# Designing a minibinder against the QdtA cupin domain

A tryptophan on one strand of the target sits against both a helix and a strand of the starting binder. The target is a sugar 3,4-ketoisomerase QdtA cupin domain-containing protein, and the binder is an 89-residue miniprotein. Every structure here, and the effect of every edit, is inferred from computer prediction rather than measured.

Target sequence: MIEGVNLVNLKQIPDDRGKIMHMLRCDEDHFEKFGEIYFSVVYPEVIKGWHLHKKMVLNYAVPVGMIKLVLYDERDGSSTKGKLMELFIGENNYCLVQF

Starting binder: GDDDDDDDEVLMPPNPSEADLRAAIALVRRQRRKLGLKPSPGPGPLFLEYNPDRRPSVVRQFEQGLDEDEEVLEFEVDPKTRKLRLKRR

Computed backbone of the complex, before any changes:
Amino acid sequence: MIEGVNLVNLKQIPDDRGKIMHMLRCDEDHFEKFGEIYFSVVYPEVIKGWHLHKKMVLNYAVPVGMIKLVLYDERDGSSTKGKLMELFIGENNYCLVQF
Amino acid sequence: GDDDDDDDEVLMPPNPSEADLRAAIALVRRQRRKLGLKPSPGPGPLFLEYNPDRRPSVVRQFEQGLDEDEEVLEFEVDPKTRKLRLKRR
């Protein structure tokens, strides 16, 4: 695994009206601080990226549909520099990816 | 101007293979070097999202911190030509 990347299984609580899909609580070990929350919609067959961030830690969950999330570790000093990860996350593999 | 293709063209087909992804990474790293940008010791890797589903996919994104340093480089894939090109936000 790429150094510093966390995968956390998330609860889905279904009932006859729908479901509750958990994402992140401020009392969890992997929570550090609030910055910003928003939604990104990715249409079928669309690729968004590559993205490069210097200081921001991201938490992704995909409650509708599915994405292939691709991570590449280019960081100097990382024990996993050069590693590429491909993750399929969505309704049928519902988890938080922190990276 | 033009697409500023002073570098090799890289295409990102639907459901890109590892080879496609690594070719794109090579382009990104070369462009970063041309701009004098070093690999960041920061928290995260390069990343890309692809939607292989038949429906729009919704990503709920929670960021731990504000992006004090704006995303320095962003690359995008043209939906018609599938060409990977440099974009800044």

That tryptophan is target W50. The binder's first strand (around positions 46–51) and second strand (around 57–64) each pair with target strands through backbone hydrogen bonds. All edits are to the binder, and each round is compared with the incumbent, the best design so far.

1. Q: What does R32M+L46F+E49F+Y50F do to the starting design? A: Predicted binding is about unchanged. On the binder's first strand, F46 adds contact with target L52, while F49 trades a hydrogen bond to target Y60 for wider packing that reaches V42 and L69. Binder F50 loses touch with target E45, and M32, on the helix, gives up a salt bridge to target E74. Extra hydrophobic contact may simply offset the lost polar bonds. The incumbent stays.

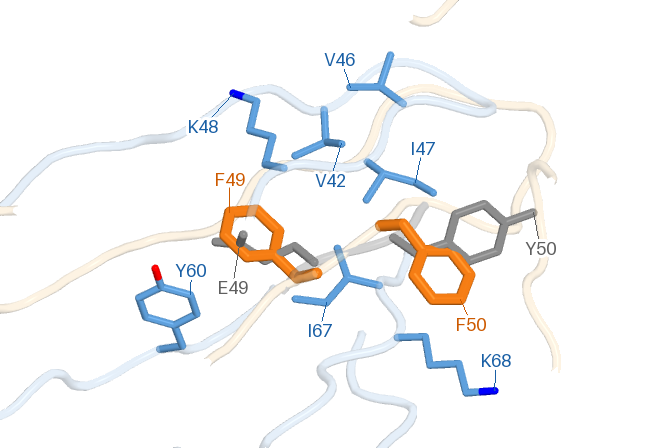
E49F+Y50F near target V42, K48, Y60 and K68, with old side chains gray, new ones orange and target residues blue. In every panel, a dashed line is a polar contact in that particular model; the text counts only contacts that most of the models share.

2. Q: How does G44A+Y50R+N51D fare? A: It performs much like the incumbent in silico and is dropped. Binder A44, in a loop, gains a backbone bond to target Y72. The end of the first strand shifts: R50 and D51 bond to the backbone of target M66, replacing bonds to K68, E45 and V46. This end seems able to settle in more than one way.

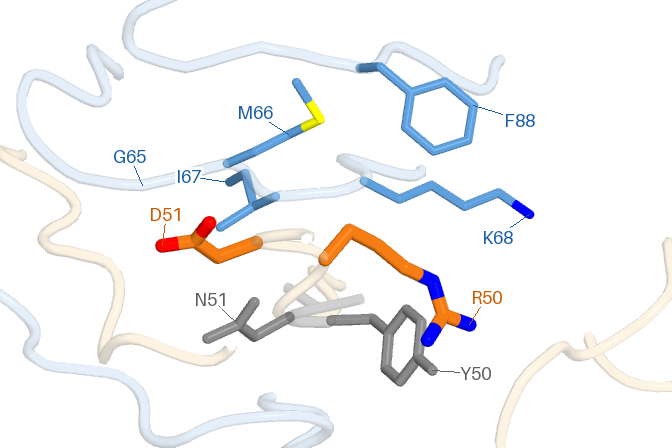
Y50R+N51D near target G65, M66, I67 and K68, with the old binder laid onto the new pose.

3. Q: What about R29L+D53H+V77M? A: No real change in binding is predicted. Binder L29 removes a helix charge that lay near the similarly charged target K81, and rests against target E74. In the loop, H53 picks up target M66, while M77 touches target I47 just as valine did. These peripheral contacts appear to count for little, and none of the edits is kept.

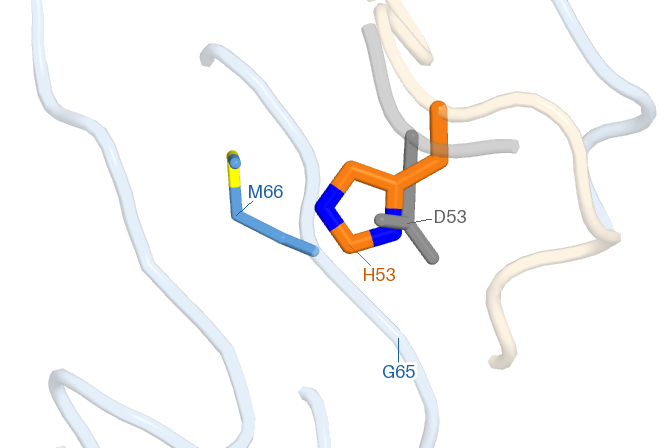
D53H beside target G65 and M66.

4. Q: Where does R22H+L37M+N51L+F62D lead? A: It is predicted to weaken binding, and the variant has no reliable pose to inspect. Binder F62, on the second strand, had nestled among target L24, F31, F34 and I37, a hydrophobic patch that should suit aspartate poorly. That is a plausible cause, but N51L also removes a hydrogen-bonding side chain, and R22H alters a contact with target L84. The incumbent stands.

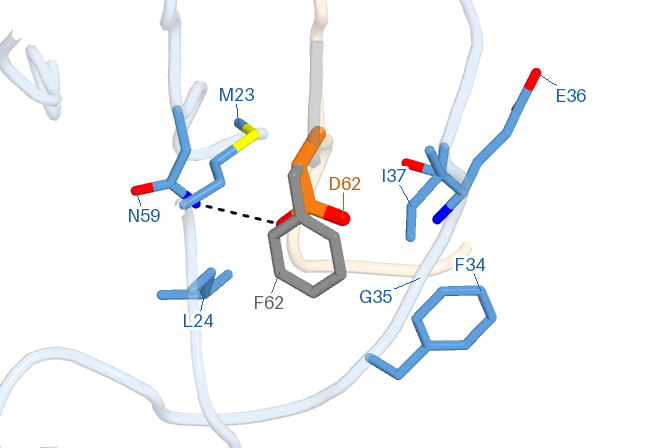
F62D with target L24, F34, I37 and N59.

5. Q: What follows from L48F+R55S+E74Q? A: The variant is level with the incumbent in silico and is set aside. Binder F48 keeps leucine's contacts with target I47, W50 and V70 and adds G49, so there seems to be room for a ring. In the loops, S55 loses the salt bridge to target E91 and Q74 loosens from target H51, with no evident net cost.

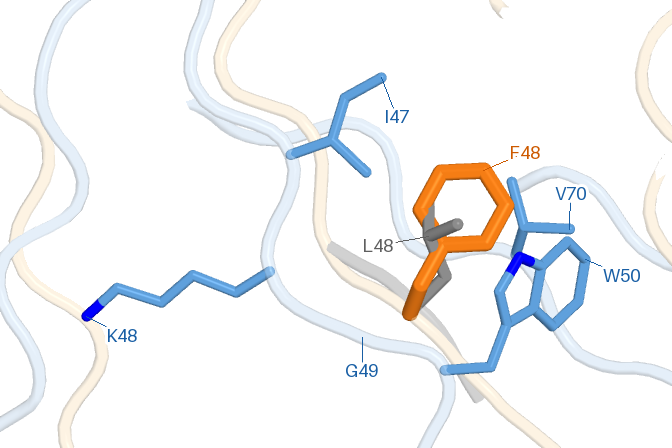
L48F among target I47, G49, W50 and V70.

6. Q: How does E49D+R54K+E63K+F75V compare? A: Predicted binding holds steady. On the second strand, binder E63 had faced the negative target E36; K63 forms a salt bridge there but loses a hydrogen bond to target Y38. Binder D49 retains the bond to target Y60, K54 stays at the margin, and V75 swaps a backbone bond with target W50 for packing. Better charge pairing is not enough in this combination, so the incumbent remains.

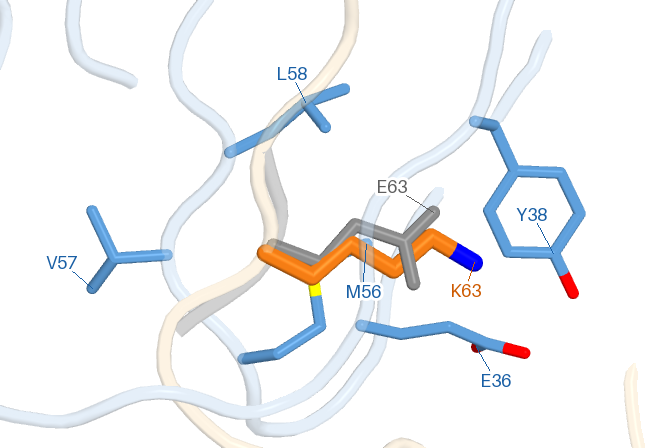
E63K near target E36, Y38, M56 and L58.

7. Q: What happens with A24S+G44S? A: The pair is predicted to strengthen binding. On the helix, binder A24 merely rested against target W50, whereas S24 hydrogen-bonds to it. In the loop, G44 only grazed the target, and S44 bonds to the backbone of target M56. Small hydroxyl groups can add such bonds without needing much room, though neither edit is tested alone. Both carry forward in the new incumbent.

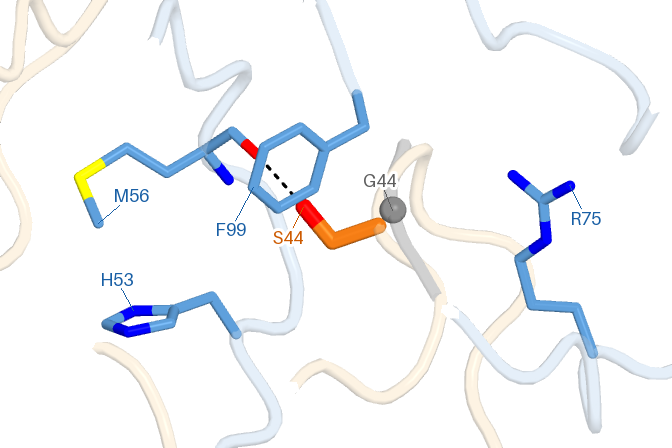
G44S near target H53, M56, R75 and F99.

8. Q: What is the effect of P16K+L46A? A: The variant underperforms by a wide margin in silico, and no trustworthy pose emerges. Binder L46 had packed against target W50, L52, Y72 and E74, and loop residue P16 against target I47. Since phenylalanine was tolerated at 46, alanine may be too small, although losing the rigid proline could matter too. Both edits are discarded.

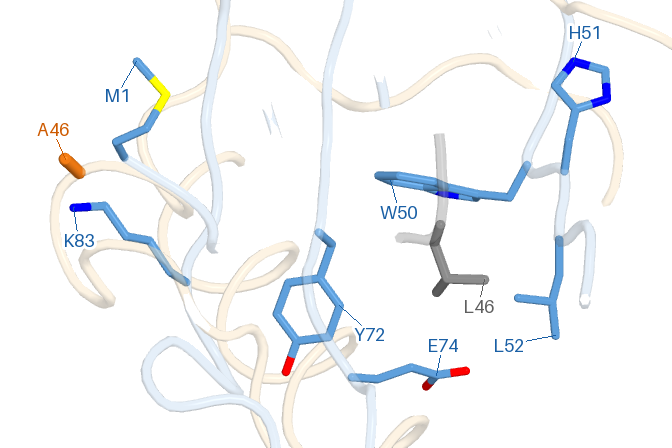
L46A near target W50, L52, Y72 and E74, with the variant laid onto the earlier design's pose.

9. Q: How do the loop edits G42R+S44N+E70S turn out? A: They leave predicted binding about where it was and are not kept. Binder R42 finds no lasting partner, N44 loses the bond to target M56, and S70 retains only K54 from the target's H53–M56 loop. The tie suggests that the bond made by binder S44 is not essential.

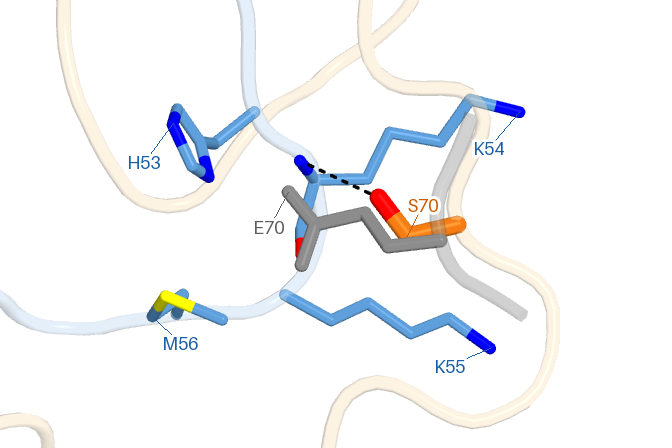
E70S beside target H53, K54, K55 and M56.

10. Q: What comes of F47S+R55H+V59F+L73Y? A: This set is predicted to diminish binding sharply. Binder F47 had filled a space lined by target H51, H53, L58, Y60 and F99; serine keeps the backbone bond but packs only against F99, probably leaving a cavity. Binder Y73 lets go of target L52, and H55 loses the bridge to target E91. On the second strand, F59 adds contact with target V42, but the blame cannot be divided among the edits. The incumbent stays.

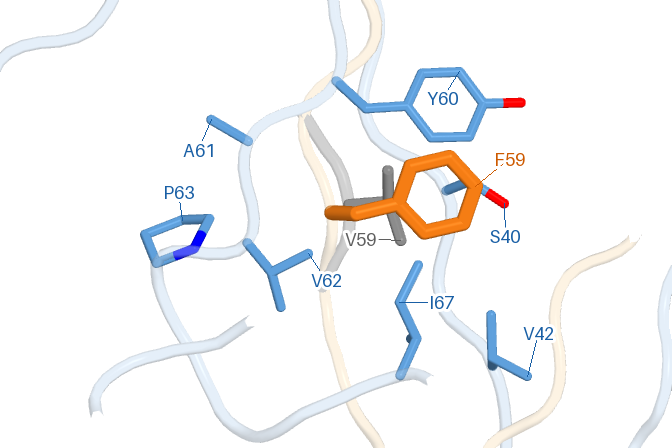
V59F among target S40, V42, Y60, V62 and I67.

11. Q: And P14R+P56A+V59Y+F75E? A: It underperforms the incumbent in silico and is dropped. Binder V59 had paired with target S40 and packed against Y60 and I67. Y59 instead pairs with target A61 and touches M23, F39 and P63, while binder A56 also changes partners. The second strand appears to have slipped, perhaps because tyrosine fits the valine's place badly. Binder R14 gains contact with target E45, and E75 keeps its backbone bond to target W50.

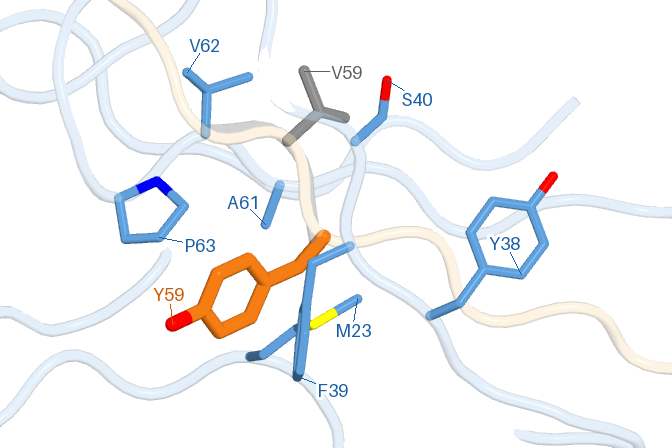
V59Y near target M23, F39, S40, A61 and P63.

12. Q: What does L37W+F47R+E49M bring? A: It is predicted to boost binding. Binder L37 had no stable contact, but W37 lies against target L52, H53 and K54. R47 still packs on target H51, Y60 and F99, and adds hydrogen bonds to Y60 and the K48 backbone. Unlike serine, arginine can plausibly fill this space with its long chain while its tip finds polar partners. Binder M49 trades glutamate's side-chain hydrogen bonds for contact with target V42 and K48. The credit is shared, and all three edits enter the incumbent.

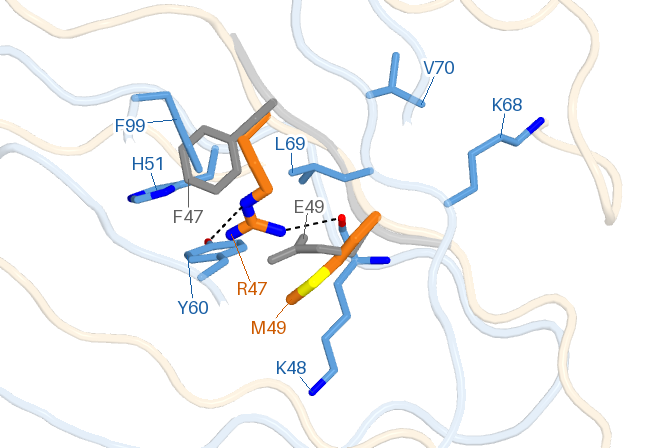
F47R+E49M among target K48, H51, Y60, L69 and F99.

13. Q: How does E63T+D67Q perform? A: Predicted binding hardly moves. Binder T63 removes the like-charge pairing with target E36 and bonds to that residue's backbone, but loses target Y38. In the following loop, Q67 forfeits a salt bridge to target K55. Gains and losses may cancel, and the incumbent is retained.

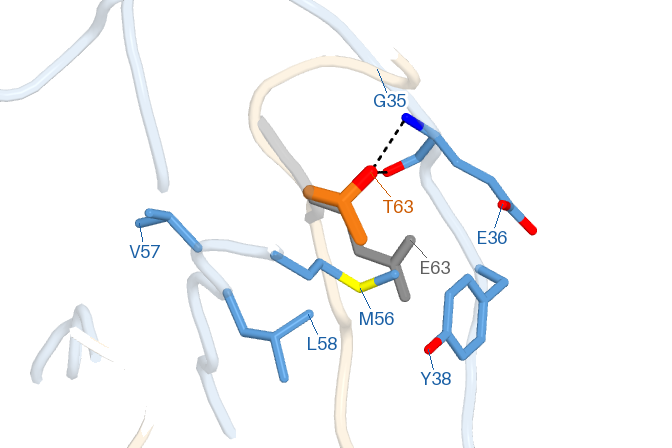
E63T near target G35, E36, Y38 and M56.

14. Q: What results from G42R+F75Y? A: Weaker binding is predicted. Binder R42 bonds to the backbone of target K55, replacing glycine's backbone bond to target R75. On the third strand, Y75 stays on target W50 but loses phenylalanine's contact with L52. G42R was part of a tie in round 9, on a different incumbent, so these small shifts do not clearly explain the decline. Neither edit is kept.

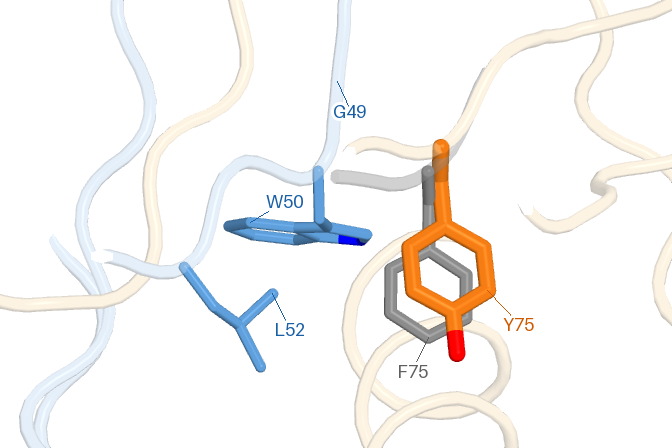
F75Y beside target G49, W50 and L52.

15. Q: Where does L21M+V59G land? A: It underperforms in silico, leaving the incumbent in place. Binder G59 preserves the backbone bond to target S40 but has no side chain to pack against Y60, V62 and I67. Glycine also tends to destabilize strands. On the helix, M21 keeps target V70 while losing L84 and E86, so lost packing at either position could be responsible.

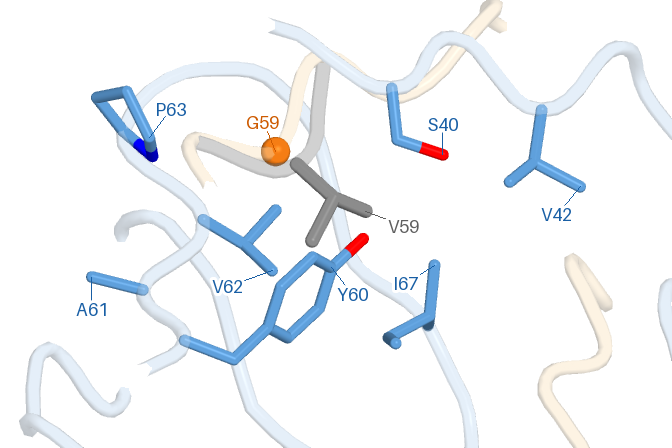
V59G with target S40, Y60, V62 and I67.

16. Q: What does R55P+Q61E change? A: It is predicted to diminish binding and is discarded. Binder E61 keeps glutamine's contacts with target Y38 and Y60, while P55 loses the bridge to target E91. That bridge also vanished in round 5 without net harm, so the contacts alone do not account for this result. Proline may constrain the loop, or the new charge may be costly between the tyrosines.

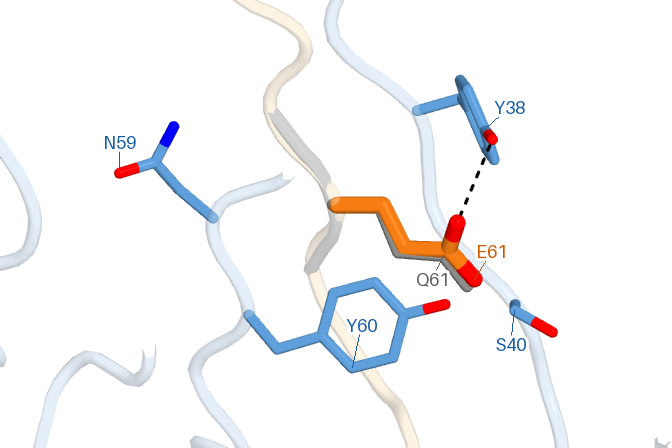
Q61E near target Y38, S40 and Y60.

17. Q: How does P14A+R60A+E63R+L84M fare? A: It outperforms the incumbent in silico, and all four edits are kept. Binder R63 turns the repulsion with target E36 into a salt bridge, and M84, on the fourth strand, now packs against target W50. A60 retains target M23 and F39 but releases I37, while A14 remains peripheral. Lysine made the same bridge in round 6 without an overall gain, so charge reversal cannot be given sole credit.

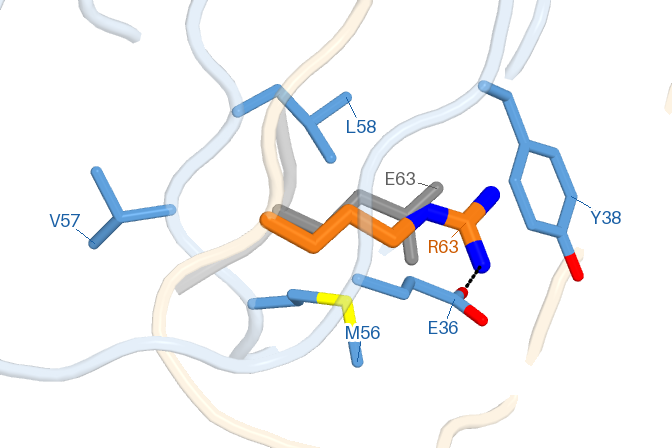
E63R near target E36, Y38, M56 and L58.

The round 17 design is the best overall and is predicted to bind far more strongly than the start. It carries P14A+A24S+L37W+G44S+F47R+E49M+R60A+E63R+L84M.

Final binder: GDDDDDDDEVLMPANPSEADLRASIALVRRQRRKLGWKPSPGPSPLRLMYNPDRRPSVVAQFRQGLDEDEEVLEFEVDPKTRKMRLKRR

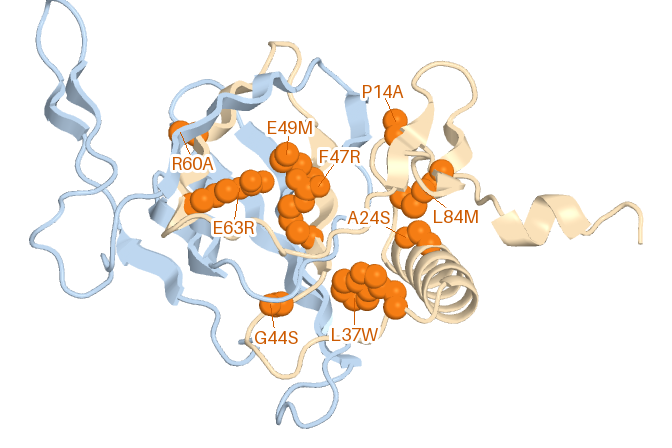
The whole final complex, with the target pale blue, the binder pale orange and side chains that differ from the start as orange spheres.

What does this target want from a binder? The predictions favor two paired strands with well-fitted side chains, though grouped edits make each positional preference an inference. On the binder's first strand, they favor sizeable hydrophobic residues at 46 and 48 around target W50, arginine at 47 reaching target Y60, and methionine at 49. On the second, they favor valine at 59, glutamine at 61, phenylalanine at 62 against the target's hydrophobic patch, and arginine at 63 opposite target E36. Around these strands, the best design has binder S24, F75 and M84 meeting target W50, and binder W37 and S44 against the target's H53–K54 loop segment.

The predictions argue against shrinking binder 46 or 47 to a very small residue, putting a charge at 62, or replacing V59 with glycine or an aromatic ring. They also give little reason to chase extra contacts for their own sake, since several variants that gained them did no better.